# Mutating a minibinder against a Leuconostoc DNA-binding protein

The target is a DNA-binding protein from Leuconostoc, or possibly one domain of it.

Target sequence: MNKQTNMIVQVEPLAVRRDVLIELLQVSPGTFDRYIRSEPDFPRIQVGSTERYPIDEVRKWLSKHSNN

Starting minibinder: DSEKKLSPEERKKFIDFLMTRFSKVLLAELRASGKLSPEDLDFVEKGNKVKRERLLKENGDDVDPDEFAQEQKNFAEGVIEKRNQ

Every structure and every effect on binding described here comes from computation, not from experiment.

## Step 1: K13L/F14V

In the binder's first helix, Lys13 grazed target Ser63 and Ser66, while Phe14 nestled among target Leu25, Val27, Ile36 and Leu62. K13L/F14V left predicted binding about unchanged, so the starting design remained the parent, the design to beat.

Val14 reached only Leu62, but Leu13 settled against Ser66, and binder Leu6 and Phe17 picked up target Leu24 and Ile36. These gains may have offset the smaller side chain and the hydrogen bonds lost elsewhere.

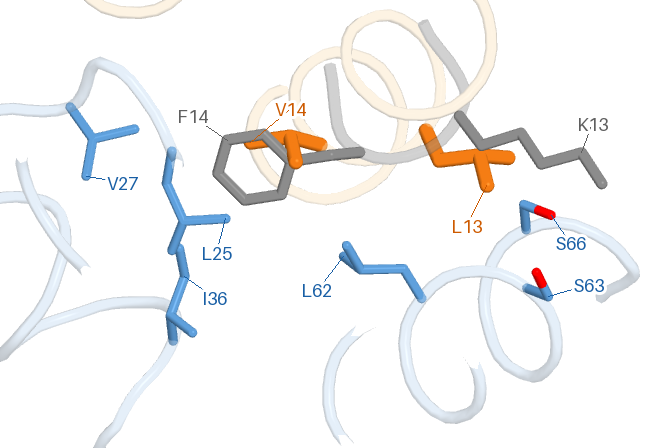
K13L/F14V, with old side chains in gray, new ones in orange, and target residues including Leu62 and Ser66 in blue. Here and below, any dashes link polar atoms that lie close in one sampled model; some don't hold up in repeat predictions, and the text doesn't count them.

## Step 2: P65R

Pro65, in the binder's third helix, brushed target Gln26 and Val27. P65R left the design a weaker binder in the prediction and was dropped.

The variant could not be placed reliably on the target. A long, charged arginine may fit poorly where a compact proline sat.

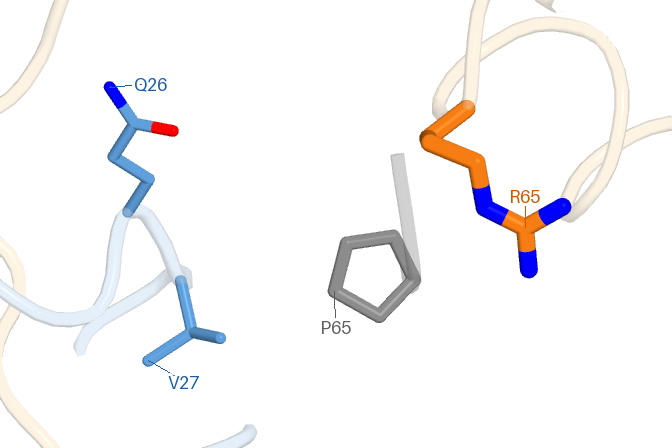
P65R laid onto the parent's pose, beside target Gln26 and Val27.

## Step 3: R11I

Binder Arg11, in the first helix, hydrogen-bonded to the backbone of target Leu25 and to target Gln26, which it also lay against. With R11I in place, the binder was predicted to underperform the parent.

No dependable pose emerged. Isoleucine's side chain cannot donate hydrogen bonds, which plausibly accounts for the loss.

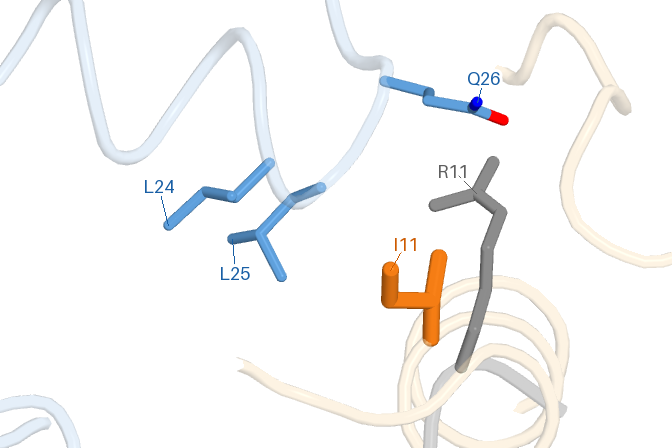
R11I near target Leu24, Leu25 and Gln26.

## Step 4: K13A/F14P

This pair replaced the binder's lightly engaged Lys13 and its Phe14, which filled the hydrophobic patch around target Leu25 and Leu62. Per the model, binding after K13A/F14P moved downward.

The bound arrangement was uncertain. Proline removes the aromatic ring and tends to break helices, making it the likelier cause, although it was not tested alone.

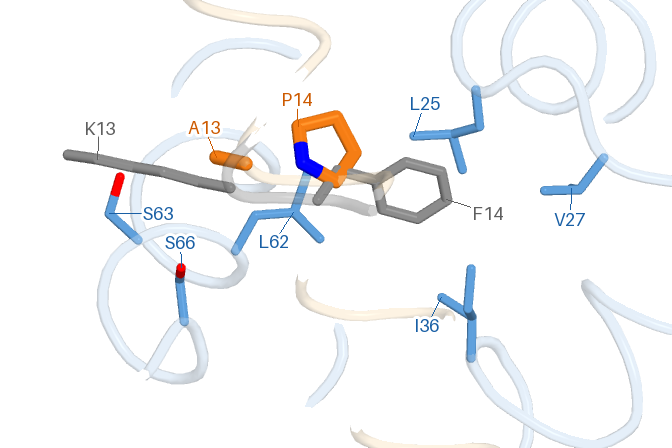
K13A/F14P with target Leu25, Val27, Ile36, Leu62, Ser63 and Ser66.

## Step 5: L18F

Leu18, one helical turn beyond Phe14 in the binder, rested against target Thr31 and Ile36. L18F was predicted to strongly favor complex formation, and the variant became the parent.

Phe18 kept Thr31 and traded Ile36 for target Tyr35. Binder Lys13 gained a hydrogen bond to target Ser63, while binder Arg21 lost one to the Tyr35 backbone. The broad contact possible between two aromatic rings may explain the gain.

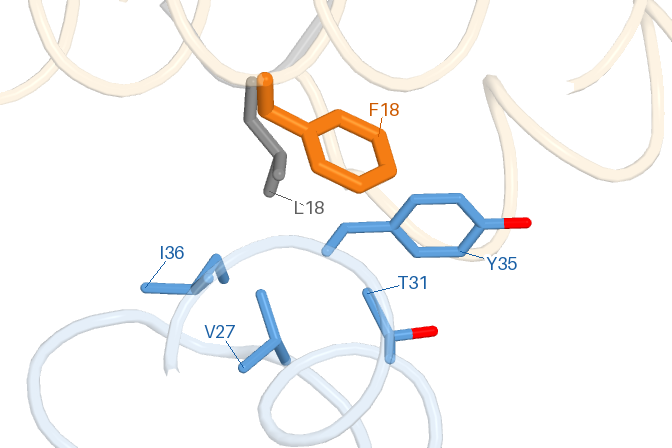
L18F among target Val27, Thr31, Tyr35 and Ile36.

## Step 6: F22N

Another turn along, binder Phe22 also leaned on target Tyr35. The F22N variant was predicted to bind worse and was set aside.

Asn22 still touched Tyr35 and added a hydrogen bond to it. That bond apparently did not make up for the lost nonpolar surface.

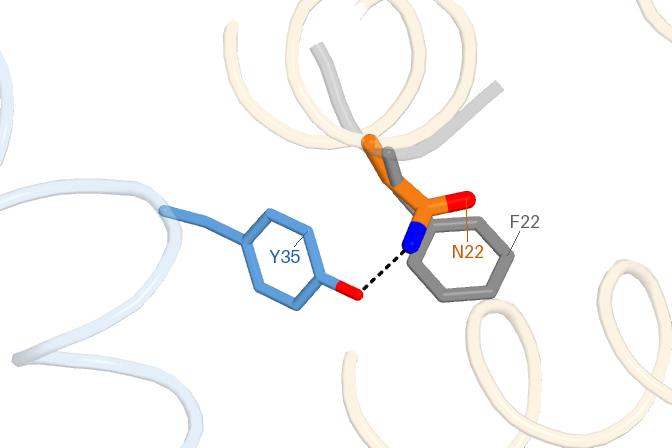
F22N beside target Tyr35.

## Step 7: F22W

Here the binder's Phe22, next to target Tyr35, became a tryptophan. F22W sharply weakened predicted binding.

The model found no convincing placement. Tryptophan's double ring may be too bulky, suggesting that this position depends on size as well as aromatic character.

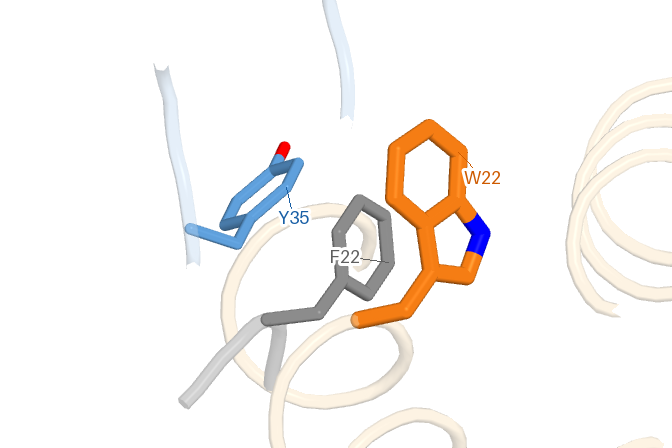
F22W next to target Tyr35.

## Step 8: F14L/D66E

Binder Phe14 occupied the hydrophobic patch, and Asp66, in the third helix, hydrogen-bonded to target Ser28 and Thr31. F14L/D66E made the design a far weaker binder in the model.

Its new contacts could not be trusted. Leucine offers less surface than phenylalanine, and glutamate's extra carbon could push the carboxylate past its partners, so either might have contributed.

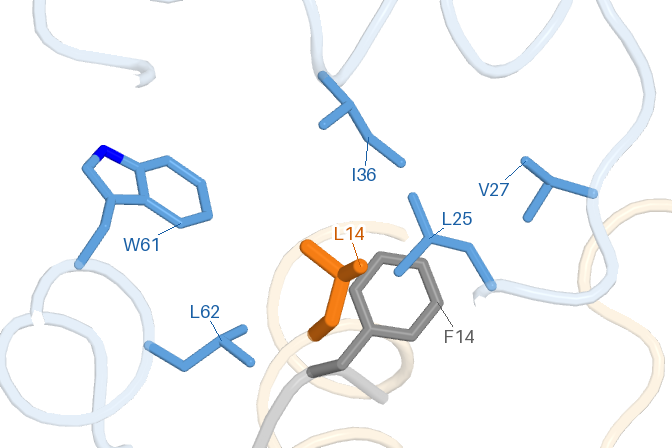
F14L with target Leu25, Val27, Ile36, Trp61 and Leu62.

## Step 9: R21I/D66K

Arg21, in the binder's first helix, lay against target Tyr35 and formed a salt bridge with target Glu39, while binder Asp66 held target Ser28 and Thr31. With R21I/D66K in place, the modelled binder fell far short of the parent.

No clear pose was found. Isoleucine cannot form a salt bridge, and lysine's charged amine cannot accept hydrogen bonds, so both polar attachments probably suffered.

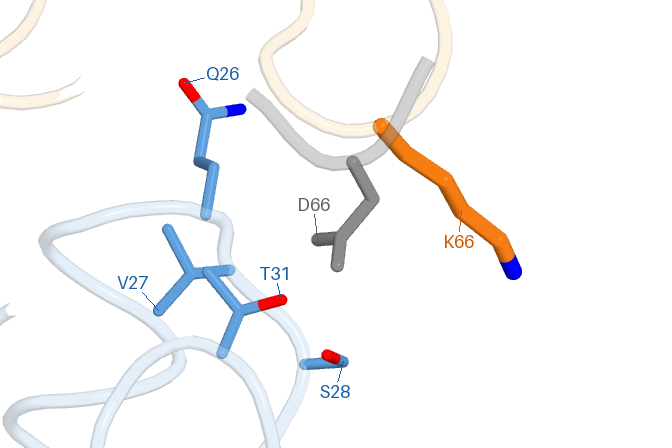
D66K laid onto the parent's pose, near target Ser28 and Thr31.

## Step 10: K12I

Binder Lys12 sat in the first helix without any lasting target contact. Computed binding after K12I moved neither clearly up nor down, and the lysine stayed.

Ile12 did not engage the target either, which fits a position outside the binding face. Binder Arg11 lost its hydrogen bond to target Gln26 at little apparent cost.

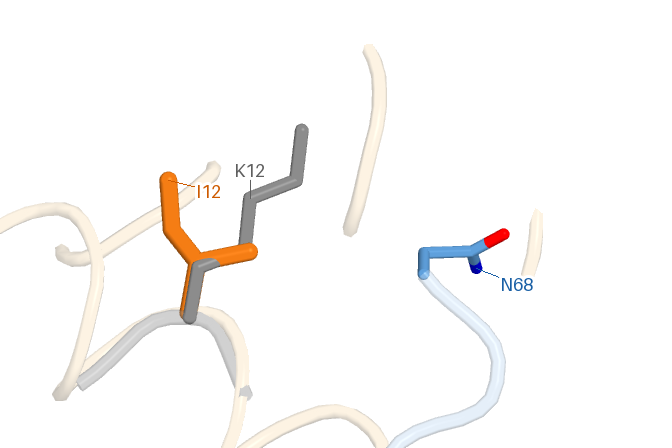
K12I with target Asn68.

## Step 11: F14S/F17W

Binder Phe14 covered the hydrophobic patch, and its helical neighbor Phe17 touched target Ile36, Glu39 and Trp61. F14S/F17W was predicted to strongly disfavor complex formation.

The pose was unresolved. Serine would leave the patch poorly covered, and tryptophan might crowd the adjoining surface, but their effects cannot be separated.

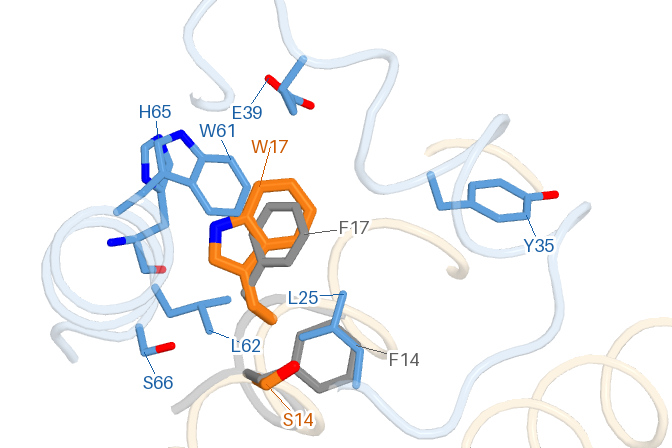
F14S/F17W among target residues including Leu25, Glu39, Trp61 and Leu62.

## Step 12: E3I/R11Y

Glu3, in the binder's opening loop, made a backbone hydrogen bond to target Arg59, and binder Arg11 bonded to target Leu25 and Gln26. The E3I/R11Y variant bound far worse in the prediction.

Tyr11 lay against both residues and kept the Leu25 backbone bond, but not the Gln26 bond. Ile3 disengaged, and binder Lys5 lost its backbone bond to Arg59. Since losing the Gln26 bond was tolerated in step 10, the missing positive charge or the loosened loop may have mattered more.

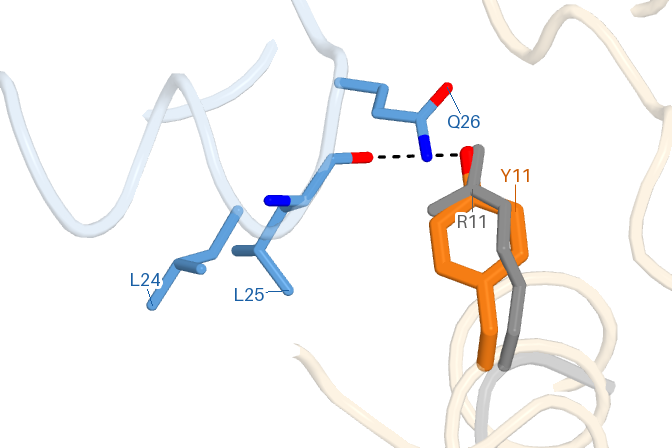
R11Y beside target Leu24, Leu25 and Gln26.

## Step 13: D1S/K5E

In the same binder loop, Asp1 had no stable target partner, and the backbone of Lys5 hydrogen-bonded to target Arg59. D1S/K5E strengthened predicted binding, and both mutations joined L18F in the new parent.

Ser1 stayed free, and Glu5 only skimmed target Leu24 and Arg59, so the contacts do not explain the gain. A negative charge near Arg59 could have helped, but neither mutation was tried alone.

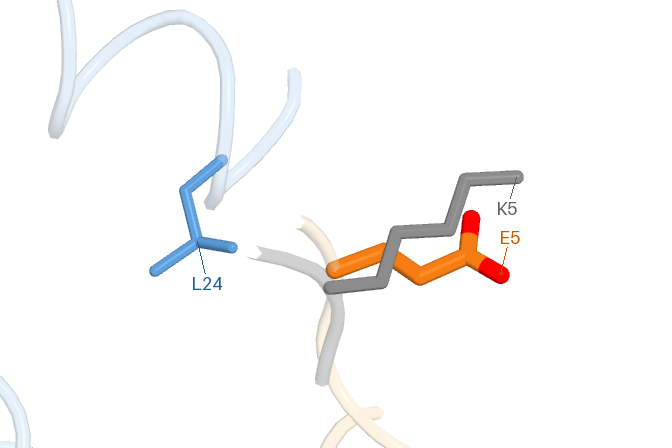
K5E near target Leu24.

## Step 14: L6I/F14I

Leu6, in the binder's loop, touched target Leu24, while binder Phe14 still sat in the hydrophobic patch. L6I/F14I left the design a much weaker binder by the model's estimate.

There was no reliable pose to inspect. Both positions stayed hydrophobic, which points to shape: isoleucine branches close to the backbone and may fit one or both sites poorly.

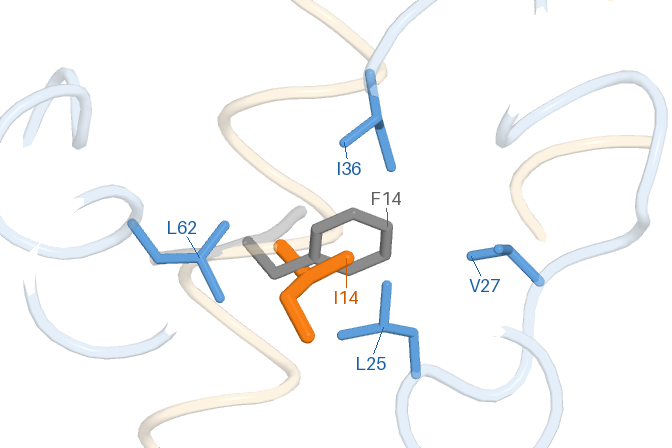
F14I among target Leu25, Val27, Ile36 and Leu62.

## Step 15: F14L

This step changed only binder Phe14, which spanned target Leu25, Val27, Ile36 and Leu62. With F14L in place, the binder was predicted to trail the parent by a wide margin.

Leu14 kept Leu25 and Leu62 but missed Val27 and Ile36, and binder Leu6 gained contacts with Leu25 and Leu62. Incomplete coverage of the patch probably hurt. Size alone cannot be the explanation, however, because valine was tolerated in step 1, alongside K13L and in a different parent.

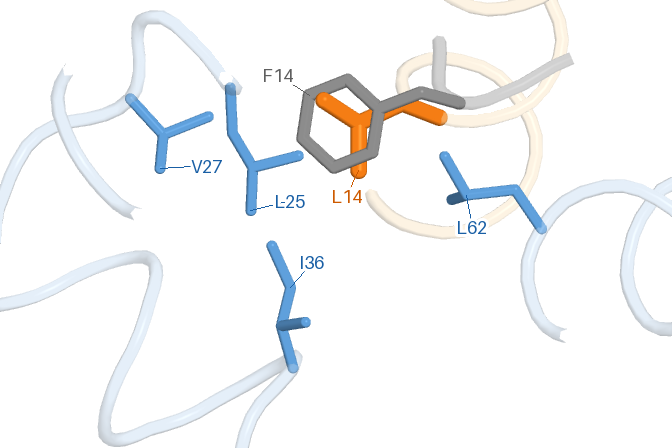
F14L facing target Leu25, Val27, Ile36 and Leu62.

## Step 16: E3I/E10N

Binder Glu3 now only grazed target Leu24 and Arg59, whereas Glu10, in the first helix, formed a salt bridge with Arg59. Per the model, binding after E3I/E10N dropped below the parent's.

Ile3 found target Leu14 and Ile55, but Asn10 made only glancing contact with target Arg59 and Leu62. Losing the salt bridge may have outweighed the new hydrophobic contacts.

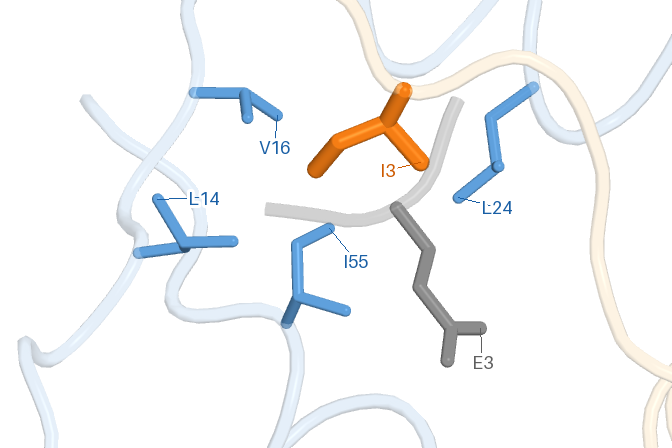
E3I with the parent laid onto the new pose, near target Leu14, Val16, Leu24 and Ile55.

## Step 17: L55Y

Leu55, in the binder's second helix, had no persistent contact with the target. L55Y was predicted to disfavor complex formation.

Tyr55 had none either, so the interface offers no explanation. The larger ring might have disturbed the binder's own fold.

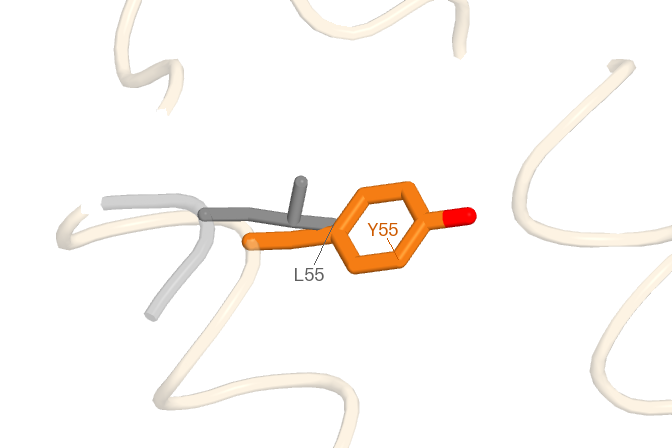
L55Y, with no target residue close enough to draw.

## Step 18: S2E/F22K

Ser2, in the binder's loop, had no regular target partner, and binder Phe22 rested on target Tyr35. The S2E/F22K variant was predicted to bind far worse, and the parent was kept.

Its placement was uncertain. Given the earlier results at position 22, exchanging the ring for a charged chain is the likelier cause, though S2E cannot be excluded.

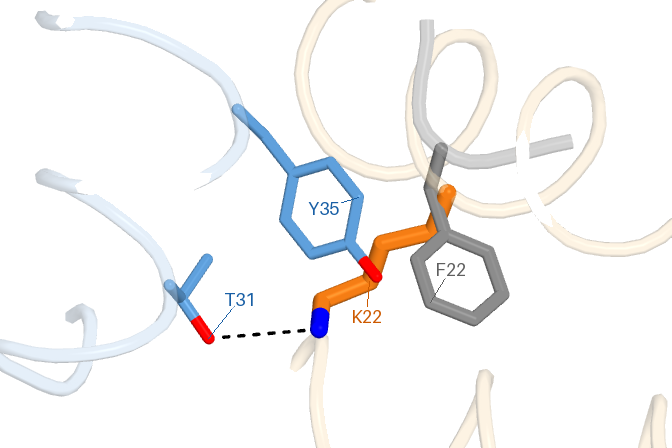
F22K near target Thr31 and Tyr35.

## The final design: D1S/K5E/L18F

The best design came from step 13 and was predicted to bind far better than the starting minibinder, with a confidently modelled interface.

Final sequence: SSEKELSPEERKKFIDFFMTRFSKVLLAELRASGKLSPEDLDFVEKGNKVKRERLLKENGDDVDPDEFAQEQKNFAEGVIEKRNQ

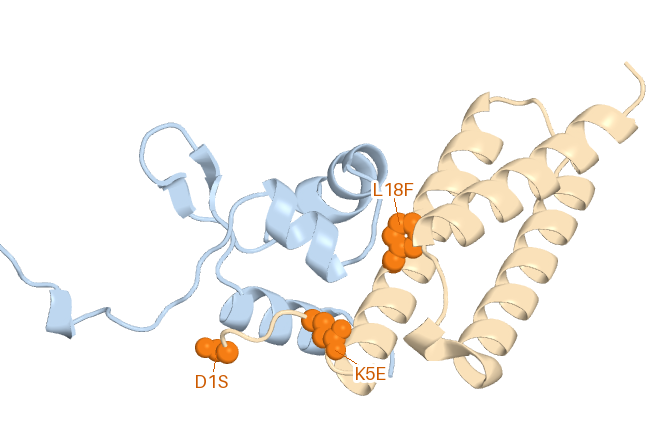
The final complex, with the target in pale blue, the binder in pale orange, and the D1S/K5E/L18F side chains as orange spheres.

## What this target wants from a binder

The predictions favor a stripe of phenylalanines along the binder's first helix. Phe14 covers target Leu25, Val27, Ile36 and Leu62, Phe17 meets target Trp61 and His65, and Phe18 and Phe22 share target Tyr35. Phe18 gave the clearest gain.

Around that core, they favor keeping polar partners: binder Glu10 for target Arg59, Arg11 for the target's Leu25 backbone and Gln26, Arg21 for target Glu39, and Asp66 for target Ser28 and Thr31. Of these, only Arg11 was mutated alone. In the binder's opening loop, Ser1 and Glu5 are favored as a pair.

The predictions argue against leucine at binder position 14, a polar or bulkier residue at 22, isoleucine at 11, arginine at 65 and tyrosine at 55. Even conservative swaps such as F14L and F22W carried large predicted costs, so the core appears to need the shape of these rings as well as their hydrophobicity.